Shaping a nanobody against a YHS domain protein

The target was a YHS domain-containing (seleno)protein from Aestuariivivens sediminis, possibly one domain of it. Its site comprised a short strand, the adjoining loops and a neighbouring helical stretch. All structures here, and every gain, loss or tie, were computed rather than measured.

Target sequence: MKLVNFLFVLLSIPALCQTLDYNSKKGLAVEGYDVVSYFNNEPKKGLKKFAIHVDNITYLFSSKENLISFRDNPEKYMPQYGGYCAYAVALKGKKVSIDPKTYKIIHDKLYLFYKGWGANTLDLWNEENEEIVLNKGDKNWHIIQFKK

Starting nanobody: EVQLQASGGGLVQAGGSLRLSCAASGRTSSIRYMAWFRQAPGKEREFVTAISWIGGSTSYTDSVKGRFTISRDNAKNTVYLEMNSLKPEDTAVYYCATVDPSRRITGPNELVYDYWGQGTQVTVSS

In silico complex, binder last:
């Protein structure tokens, strides 16, 4: 094979519809915790009667008022980085599950973190310079945000 | 500004079948999701079934699974609800509804829906 021709007969790859990736467990975002409730520092489990679907992911709310708040402005309340562990996205460029009770509100946005096996990634996040790791997370999420 | 017209209701005996239609008009190219709700006398309006306009995925409330089938005809901008094995408990006014595409949300709660058709009465006698 001559090097001259190896690379540039690019196959026309059809444009694929790219779907944003959201962390879920059995179709539920944040294991059914009410994403609005985090903004009052009282994360609560939602109720099935107060459900909204974003794509194939179900968000549950603990009150009618929280359902309405999310309905009217979902981007305000949806967890950053698709609801994956913010530490893993920022420092490893990887999608990792979370503990729904391990969270931080940063610049009025919800970030979720892994906790398990003796590790608390919120603690690890807090040992970093927050602006630096936010910038890394934003860049890395832009790269990995779609489903494979 | 989407207008929905539900039709096909009527009186039927228990065990019978009925087909409802929901025809959309206006800005139909933006419709992505259609749902059926029903309201029995003295009760709150409840979710029955829904279909995605693209991809065709469906959902059903538990009490109608296996008896009701939702389908769509994109060429006619119409959604159908085939109701089989009807029970007196299915007696209700049936409404079709859709969401404003700008919200990009769906779900079984009626508060999600922006556009509603006039209802069509279904009465199932024992």
């Amino acid at each position: 094979m001559k090097l001259v021709n190896f690379l540039f007969v690019l196959l026309s790859i059809p444009a694929l519809c790219q779907t944003l990736d959201y962390n879920s467990k059995k179709g539920l975002a944040v294991e059914g915790y009410d994403v609005v409730s985090y903004f009052n520092n009282e994360p609560k489990k939602g109720l099935k009667k107060f459900a909204i679907h974003v794509d194939n992911i179900t968000y549950l709310f603990s009150s009618k008022e929280n359902l309405i708040s999310f309905r009217d402005n979902p981007e305000k309340y949806m967890p950053q980085y698709g609801g994956y562990c913010a530490y893993a996205v920022a420092l490893k460029g990887k999608k990792v599950s979370i503990d729904p009770k391990t969270y931080k509100i940063i610049h009025d946005k919800l970030y979720l973190f892994y906790k398990g096996w003796g590790a608390n990634t919120l603690d690890l996040w807090n040992e970093e310079n927050e602006e630096i790791v936010l910038n890394k997370g934003d860049k890395n999420w832009h790269i990995i945000q779609f489903k494979k | 500004e989407v207008q929905l017209q539900a039709s096909g209701g009527g009186l039927v005996q228990a065990g019978g079948s009925l087909r409802l239609s929901c025809a959309a008009s206006g800005r139909t190219s933006s419709i992505r999701y259609m749902a059926w709700f029903r309201q029995a006398p003295g009760k709150e309006r409840e979710f029955v079934t829904a279909i995605s306009w693209i991809g065709g995925s469906t959902s059903y409330t538990d009490s109608v699974k296996g008896r009701f089938t939702i389908s769509r005809d994109n060429a006619k901008n119409t959604v159908y609800l085939e109701m089989n094995s009807l029970k007196p408990e299915d007696t209700a006014v049936y409404y079709c509804a859709t969401v404003d595409p700008s919200r990009r949300i769906t779900g079984p709660n009626e508060l999600v829906y922006d556009y509603w058709g006039q209802g069509t009465q279904v009465t199932v006698s024992s």

Numbering runs sequentially along each chain, not by an antibody scheme. The nanobody engaged through its CDR3 loop, which lay along the target's Ala51 to His53 and against the helix carrying Lys64, Leu67 and Arg71. Each mutant was made from and compared with the reference, the best design up to then, initially the starting nanobody.

The first mutant carried Arg103Tyr and Asp114Asn. Arg103 had formed a salt bridge with the target's Asp72, close to the like charge of Arg71; Asp114 had no steady contact. By the model, this mutant was less likely to bind. Tyr103 rested on the target's Pro74 and Glu75, and Asn114 grazed Arg71 and Asp72. These contacts perhaps failed to repay the lost salt bridge and the binder's lost Pro108 contact with Ala51.

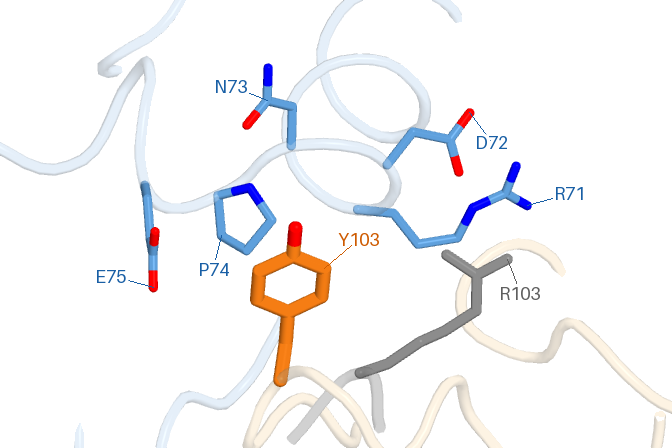
Arg103Tyr near target Arg71 to Glu75, with the old side chain gray, the new one orange and target residues blue. Each close-up shows one of several predicted models, with close polar atoms joined by dashes; the discussion ignores those that don't recur across predictions.

Arg103Tyr was next paired with Arg32Tyr, replacing the partner of the target's Asp72 and a CDR1 residue with no steady contact. Binding became far less likely in the model. No reliable pose emerged, so contacts could not explain the drop.

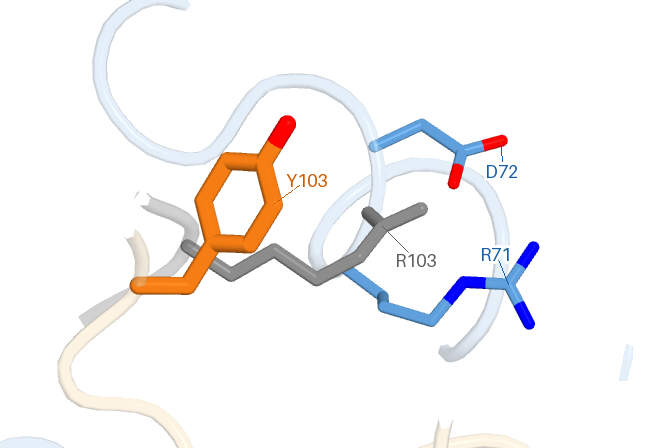
Arg103Tyr beside target Arg71 and Asp72.

Ile105Phe, Thr106Ser and Asp114Asn came together. Ile105 had lain against the target's Ile52 and Arg71, Thr106 had a backbone hydrogen bond with His53, and Asp114 was free. The model judged this mutant more likely to bind, and it became the reference. Phe105 reached the target's Ile52, Val54, Phe70, Arg71 and Pro74, Ser106 kept the backbone bond, and Asn114 brushed the helix. The binder's Arg104 gained a backbone bond with Asp55, while Arg103 traded Asp72 for Glu75, escaping Arg71. A broad ring filling a largely hydrophobic patch was a plausible cause, though no mutation was isolated.

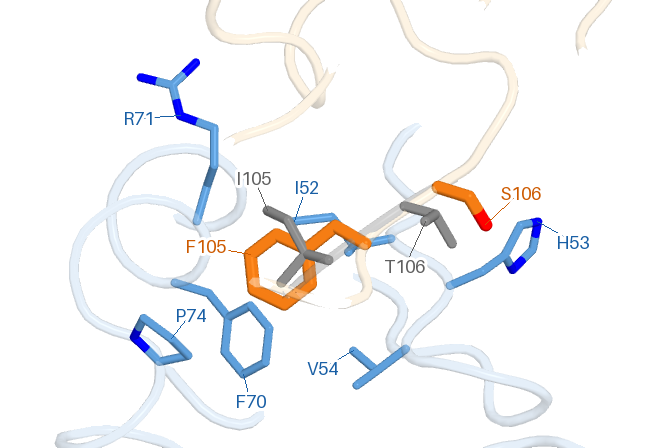
Ile105Phe and Thr106Ser among target Ile52, His53, Val54, Phe70, Arg71 and Pro74.

Val112Ala, Tyr113Ile and Asn114Asp altered three residues that lightly touched the target's Arg71, with Val112 also grazing Ala51, Ile52 and Leu67, and Asn114 grazing Asp72. The predicted chance of binding fell steeply, and no dependable pose remained. Such light contacts explained little; these residues may have supported the loop's shape.

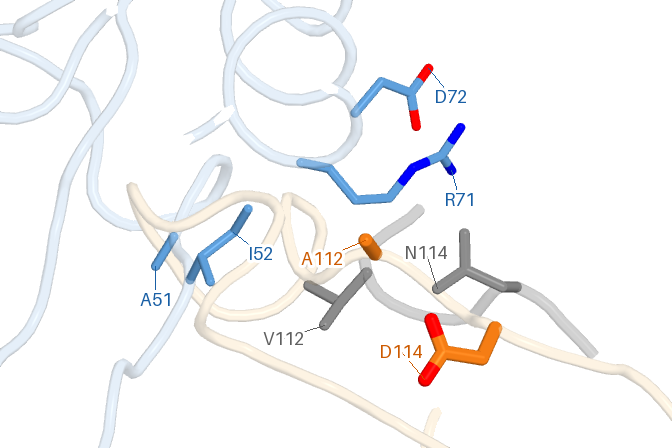
Val112Ala and Asn114Asp, laid onto the reference pose, near target Ala51, Ile52, Arg71 and Asp72.

Arg103Gly and Phe105Thr removed the salt bridge to the target's Glu75 and the ring on the hydrophobic patch. The result was less likely to bind, by the model. The nanobody docked differently, with the Gly103 backbone bonded to the target's Lys92 and Thr105 lacking steady contact. Such small residues probably could not hold the original site.

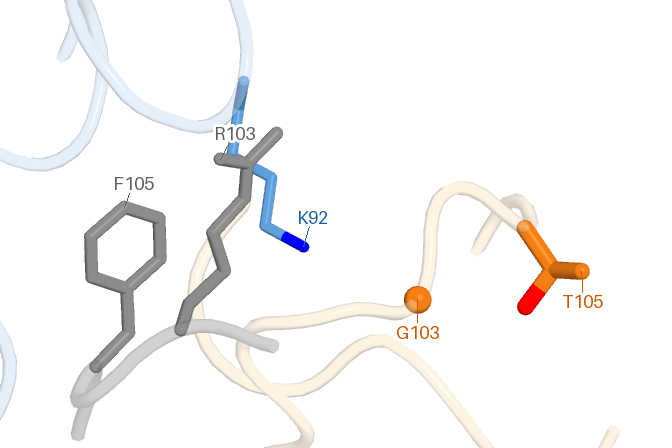
Phe105Thr and Arg103Gly near target Lys92, with the old binder laid onto the new pose.

Ser106Gln and Asn114Gln lengthened the backbone partner of the target's His53 and a residue skimming Arg71 and Asp72. The model rated binding less likely. Gln106 kept its bond, and Gln114 even leaned on Arg71 and hydrogen-bonded to Asp72, but the binder's Arg104 lost its backbone bond with Asp55. Pairing along the strand may have mattered more than the added contacts.

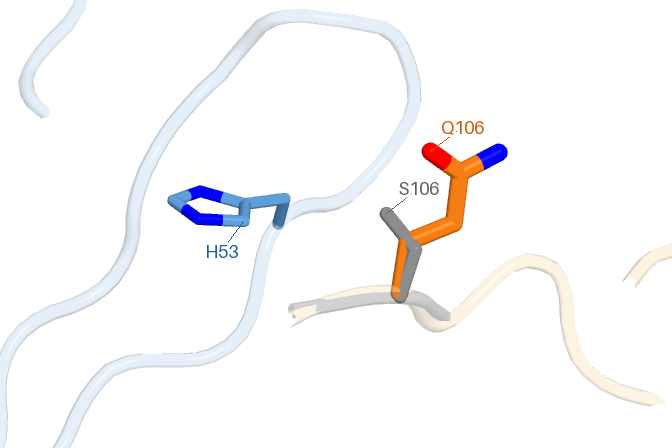
Ser106Gln beside target His53.

Phe105Thr was then combined with Leu111Ile. Phe105 had covered the hydrophobic patch, while Leu111 had touched the target's Lys64 and bonded through its backbone to Arg71. The modelled likelihood of binding declined. In a different pose, Thr105 grazed the target's Lys92 and Ile111 sat on Ala88 and Lys92. Both Thr105 mutants had moved, suggesting that this position anchored the loop.

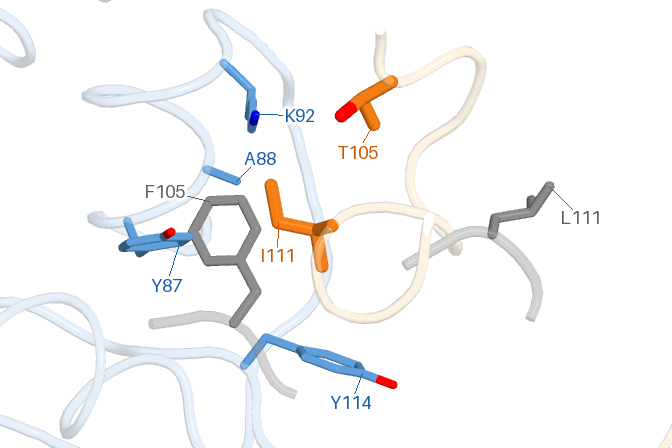
Leu111Ile and Phe105Thr near target Tyr87, Ala88, Lys92 and Tyr114, with the old binder laid onto the new pose.

Another mutant carried Ser106Tyr, Gly107Ala and Asn109Arg. Ser106 had paired with the target's His53, Gly107 had brushed it, and Asn109 had hydrogen-bonded to the Lys49 backbone. This design was much less likely to bind, according to the model. The pose changed, and of the three only Arg109 touched the target, faintly, at Trp117. Larger residues may not have fitted so close to the strand.

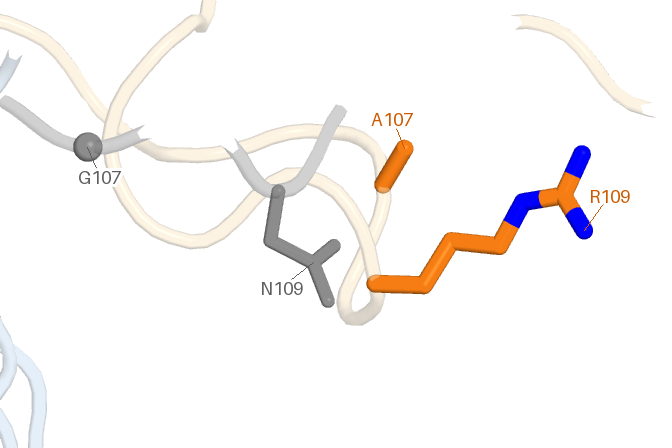
Asn109Arg and Gly107Ala, with the old binder laid onto the new pose and no target residue close enough to draw.

Arg104Tyr, Ser106Ile and Leu111Arg changed three backbone-bonding positions, facing the target's Asp55, His53 and Arg71 respectively; Arg104 had also formed a salt bridge with Asp55. The model put binding far lower in likelihood and gave no trustworthy pose. Losing that charge pair, or placing arginine near the target's positive Lys64 and Arg71, could have contributed.

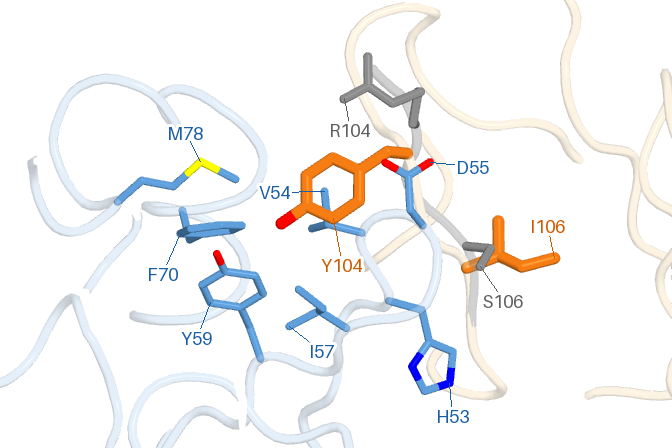
Arg104Tyr and Ser106Ile, laid onto the reference pose, near target His53, Val54, Asp55 and Phe70.

Arg104Trp, Ser106Gln and Gly107Asp replaced the residues running along the target's Asp55 and His53. Binding was predicted to be much less likely. The nanobody settled differently, with Trp104 on the target's Thr121 and no steady contact at the other two positions. Gln106 had earlier been compatible with the site, so suspicion fell more on losing the arginine or the flexible glycine.

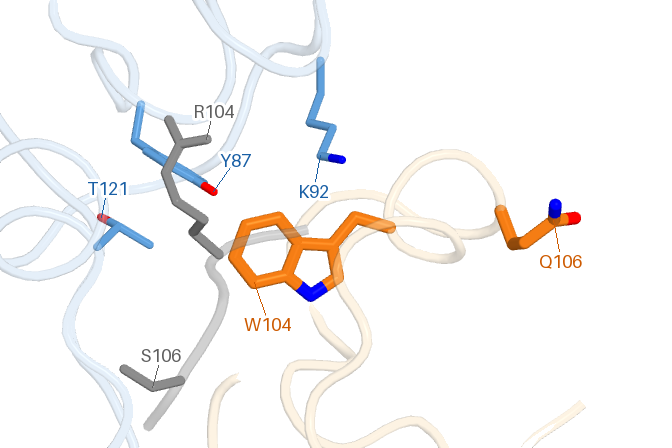
Arg104Trp and Ser106Gln near target Tyr87, Lys92 and Thr121, with the old binder laid onto the new pose.

In Gly107Met, Asn109Gln and Tyr113Val, the old residues had respectively brushed the target's His53, bonded to the Lys49 backbone and grazed Arg71. The computed odds of binding dropped sharply. Without a credible pose the cause stayed uncertain, but methionine may have crowded the turn, and glutamine may have been too long for the asparagine's bond.

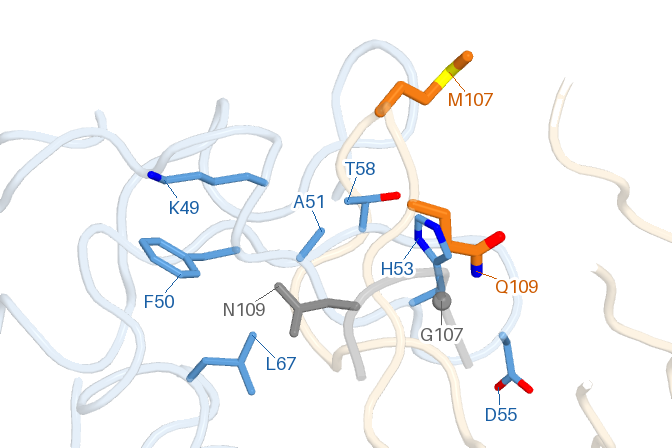
Asn109Gln and Gly107Met, laid onto the reference pose, near target Lys49, Ala51 and His53.

Pro108Ser, Leu111Gly and Tyr113Ser took away light touches on the target's His53 and Arg71, along with the leucine against Lys64. By the model, the mutant was far less likely to bind, and it had no convincing pose. Giving up a rigid proline and two bulky side chains probably loosened the loop.

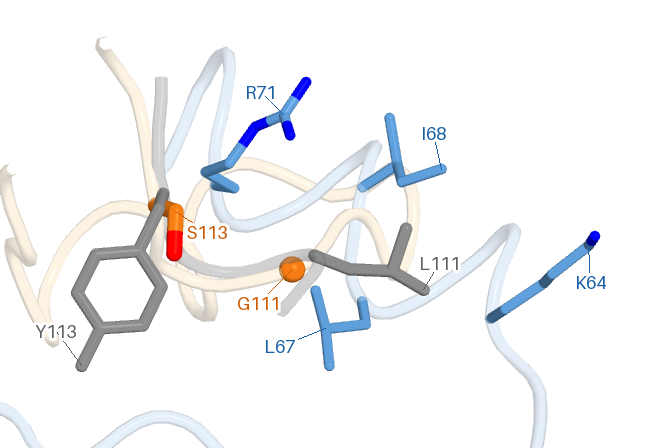
Leu111Gly and Tyr113Ser, laid onto the reference pose, near target Lys64, Leu67, Ile68 and Arg71.

Phe105Tyr and Leu111Ile added a hydroxyl to the ring on the hydrophobic patch and reshaped the residue against the target's Lys64. A large fall in the modelled chance of binding followed. Ile111 kept the leucine's contacts, but the pose shifted: Tyr105 missed the target's Phe70 and Pro74, and the binder's Arg104 lost its hold on Asp55. The pair apparently displaced the loop, though neither could be blamed alone.

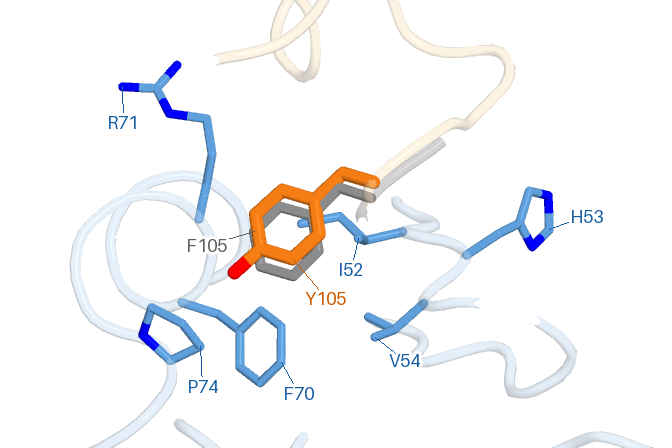
Phe105Tyr among target Ile52, His53, Val54, Phe70, Arg71 and Pro74.

Arg32Tyr and Arg103Tyr were tried again on the current reference, where Arg32 had no steady contact and Arg103 touched the target's Pro74 and paired with Glu75. The model found this mutant more likely to bind, making it the new reference. Tyr103 lay on Pro74 and Glu75 and hydrogen-bonded to the latter; Tyr32 had no steady contact. The same pair had hurt the starting nanobody badly, so the intervening mutations at 105, 106 and 114 may have positioned the loop to use the tyrosine.

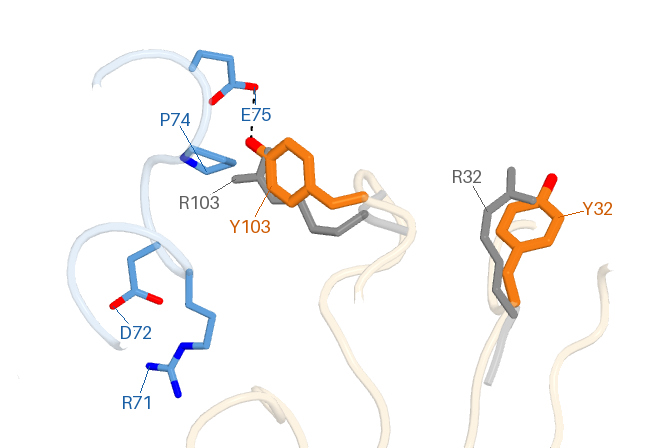
Arg103Tyr and Arg32Tyr, with target Arg71, Asp72, Pro74 and Glu75.

Tyr103Arg, Phe105Tyr and Pro108Thr changed the residues on the target's Pro74 and Glu75, on the hydrophobic patch, and lightly against His53. The mutant was about as likely to bind, by the model, so the reference stayed. Arg103 restored the Glu75 salt bridge, and Tyr105 covered the patch except Pro74 while bonding to the Arg71 backbone. Thr108 had no steady contact, and the binder's Val112 left Ile52. Gains and losses may have balanced; tyrosine at 105 was tolerable in this setting.

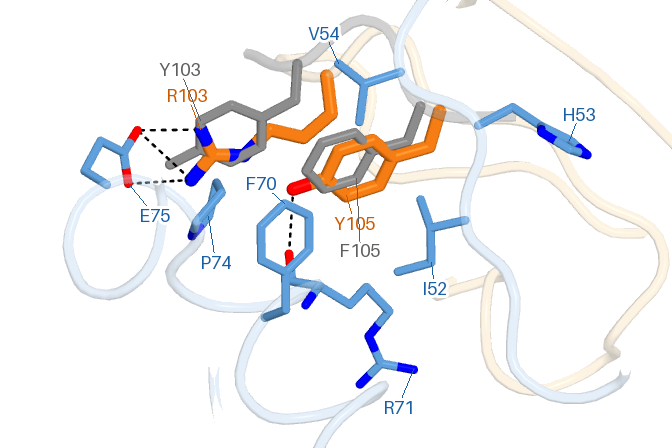
Phe105Tyr and Tyr103Arg near target Ile52, Val54, Phe70, Arg71, Pro74 and Glu75.

The best design thus carried Arg32Tyr, Arg103Tyr, Ile105Phe, Thr106Ser and Asp114Asn. Its interface was confidently predicted, and by the model it was far more likely to bind than the start.

Final nanobody: EVQLQASGGGLVQAGGSLRLSCAASGRTSSIYYMAWFRQAPGKEREFVTAISWIGGSTSYTDSVKGRFTISRDNAKNTVYLEMNSLKPEDTAVYYCATVDPSYRFSGPNELVYNYWGQGTQVTVSS

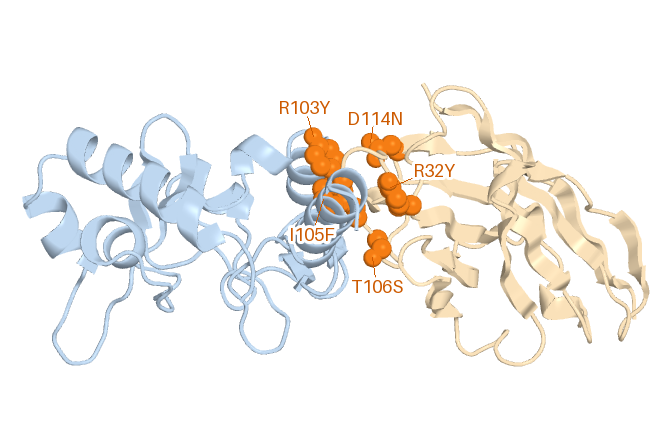
The final complex, with the target pale blue, the binder pale orange and side chains differing from the start as orange spheres.

The predictions favored an aromatic ring at binder position 105, preferably phenylalanine, on the target's Ile52, Val54, Phe70, Arg71 and Pro74. Beside it, they favored Arg104 and a small residue at 106, with backbones paired to the target's Asp55 and His53. Tyrosine at 103 suited the target's Pro74 and Glu75 in the improved loop, where arginine also served. The binder's Asn109 held the Lys49 backbone, Leu111 met Lys64, Leu67 and Arg71, and Val112 covered Ile52. The predictions disfavored combinations that shrank 105, replaced Arg104, Gly107, Asn109 or Leu111, or trimmed Tyr113, although mutations made in groups left individual blame uncertain.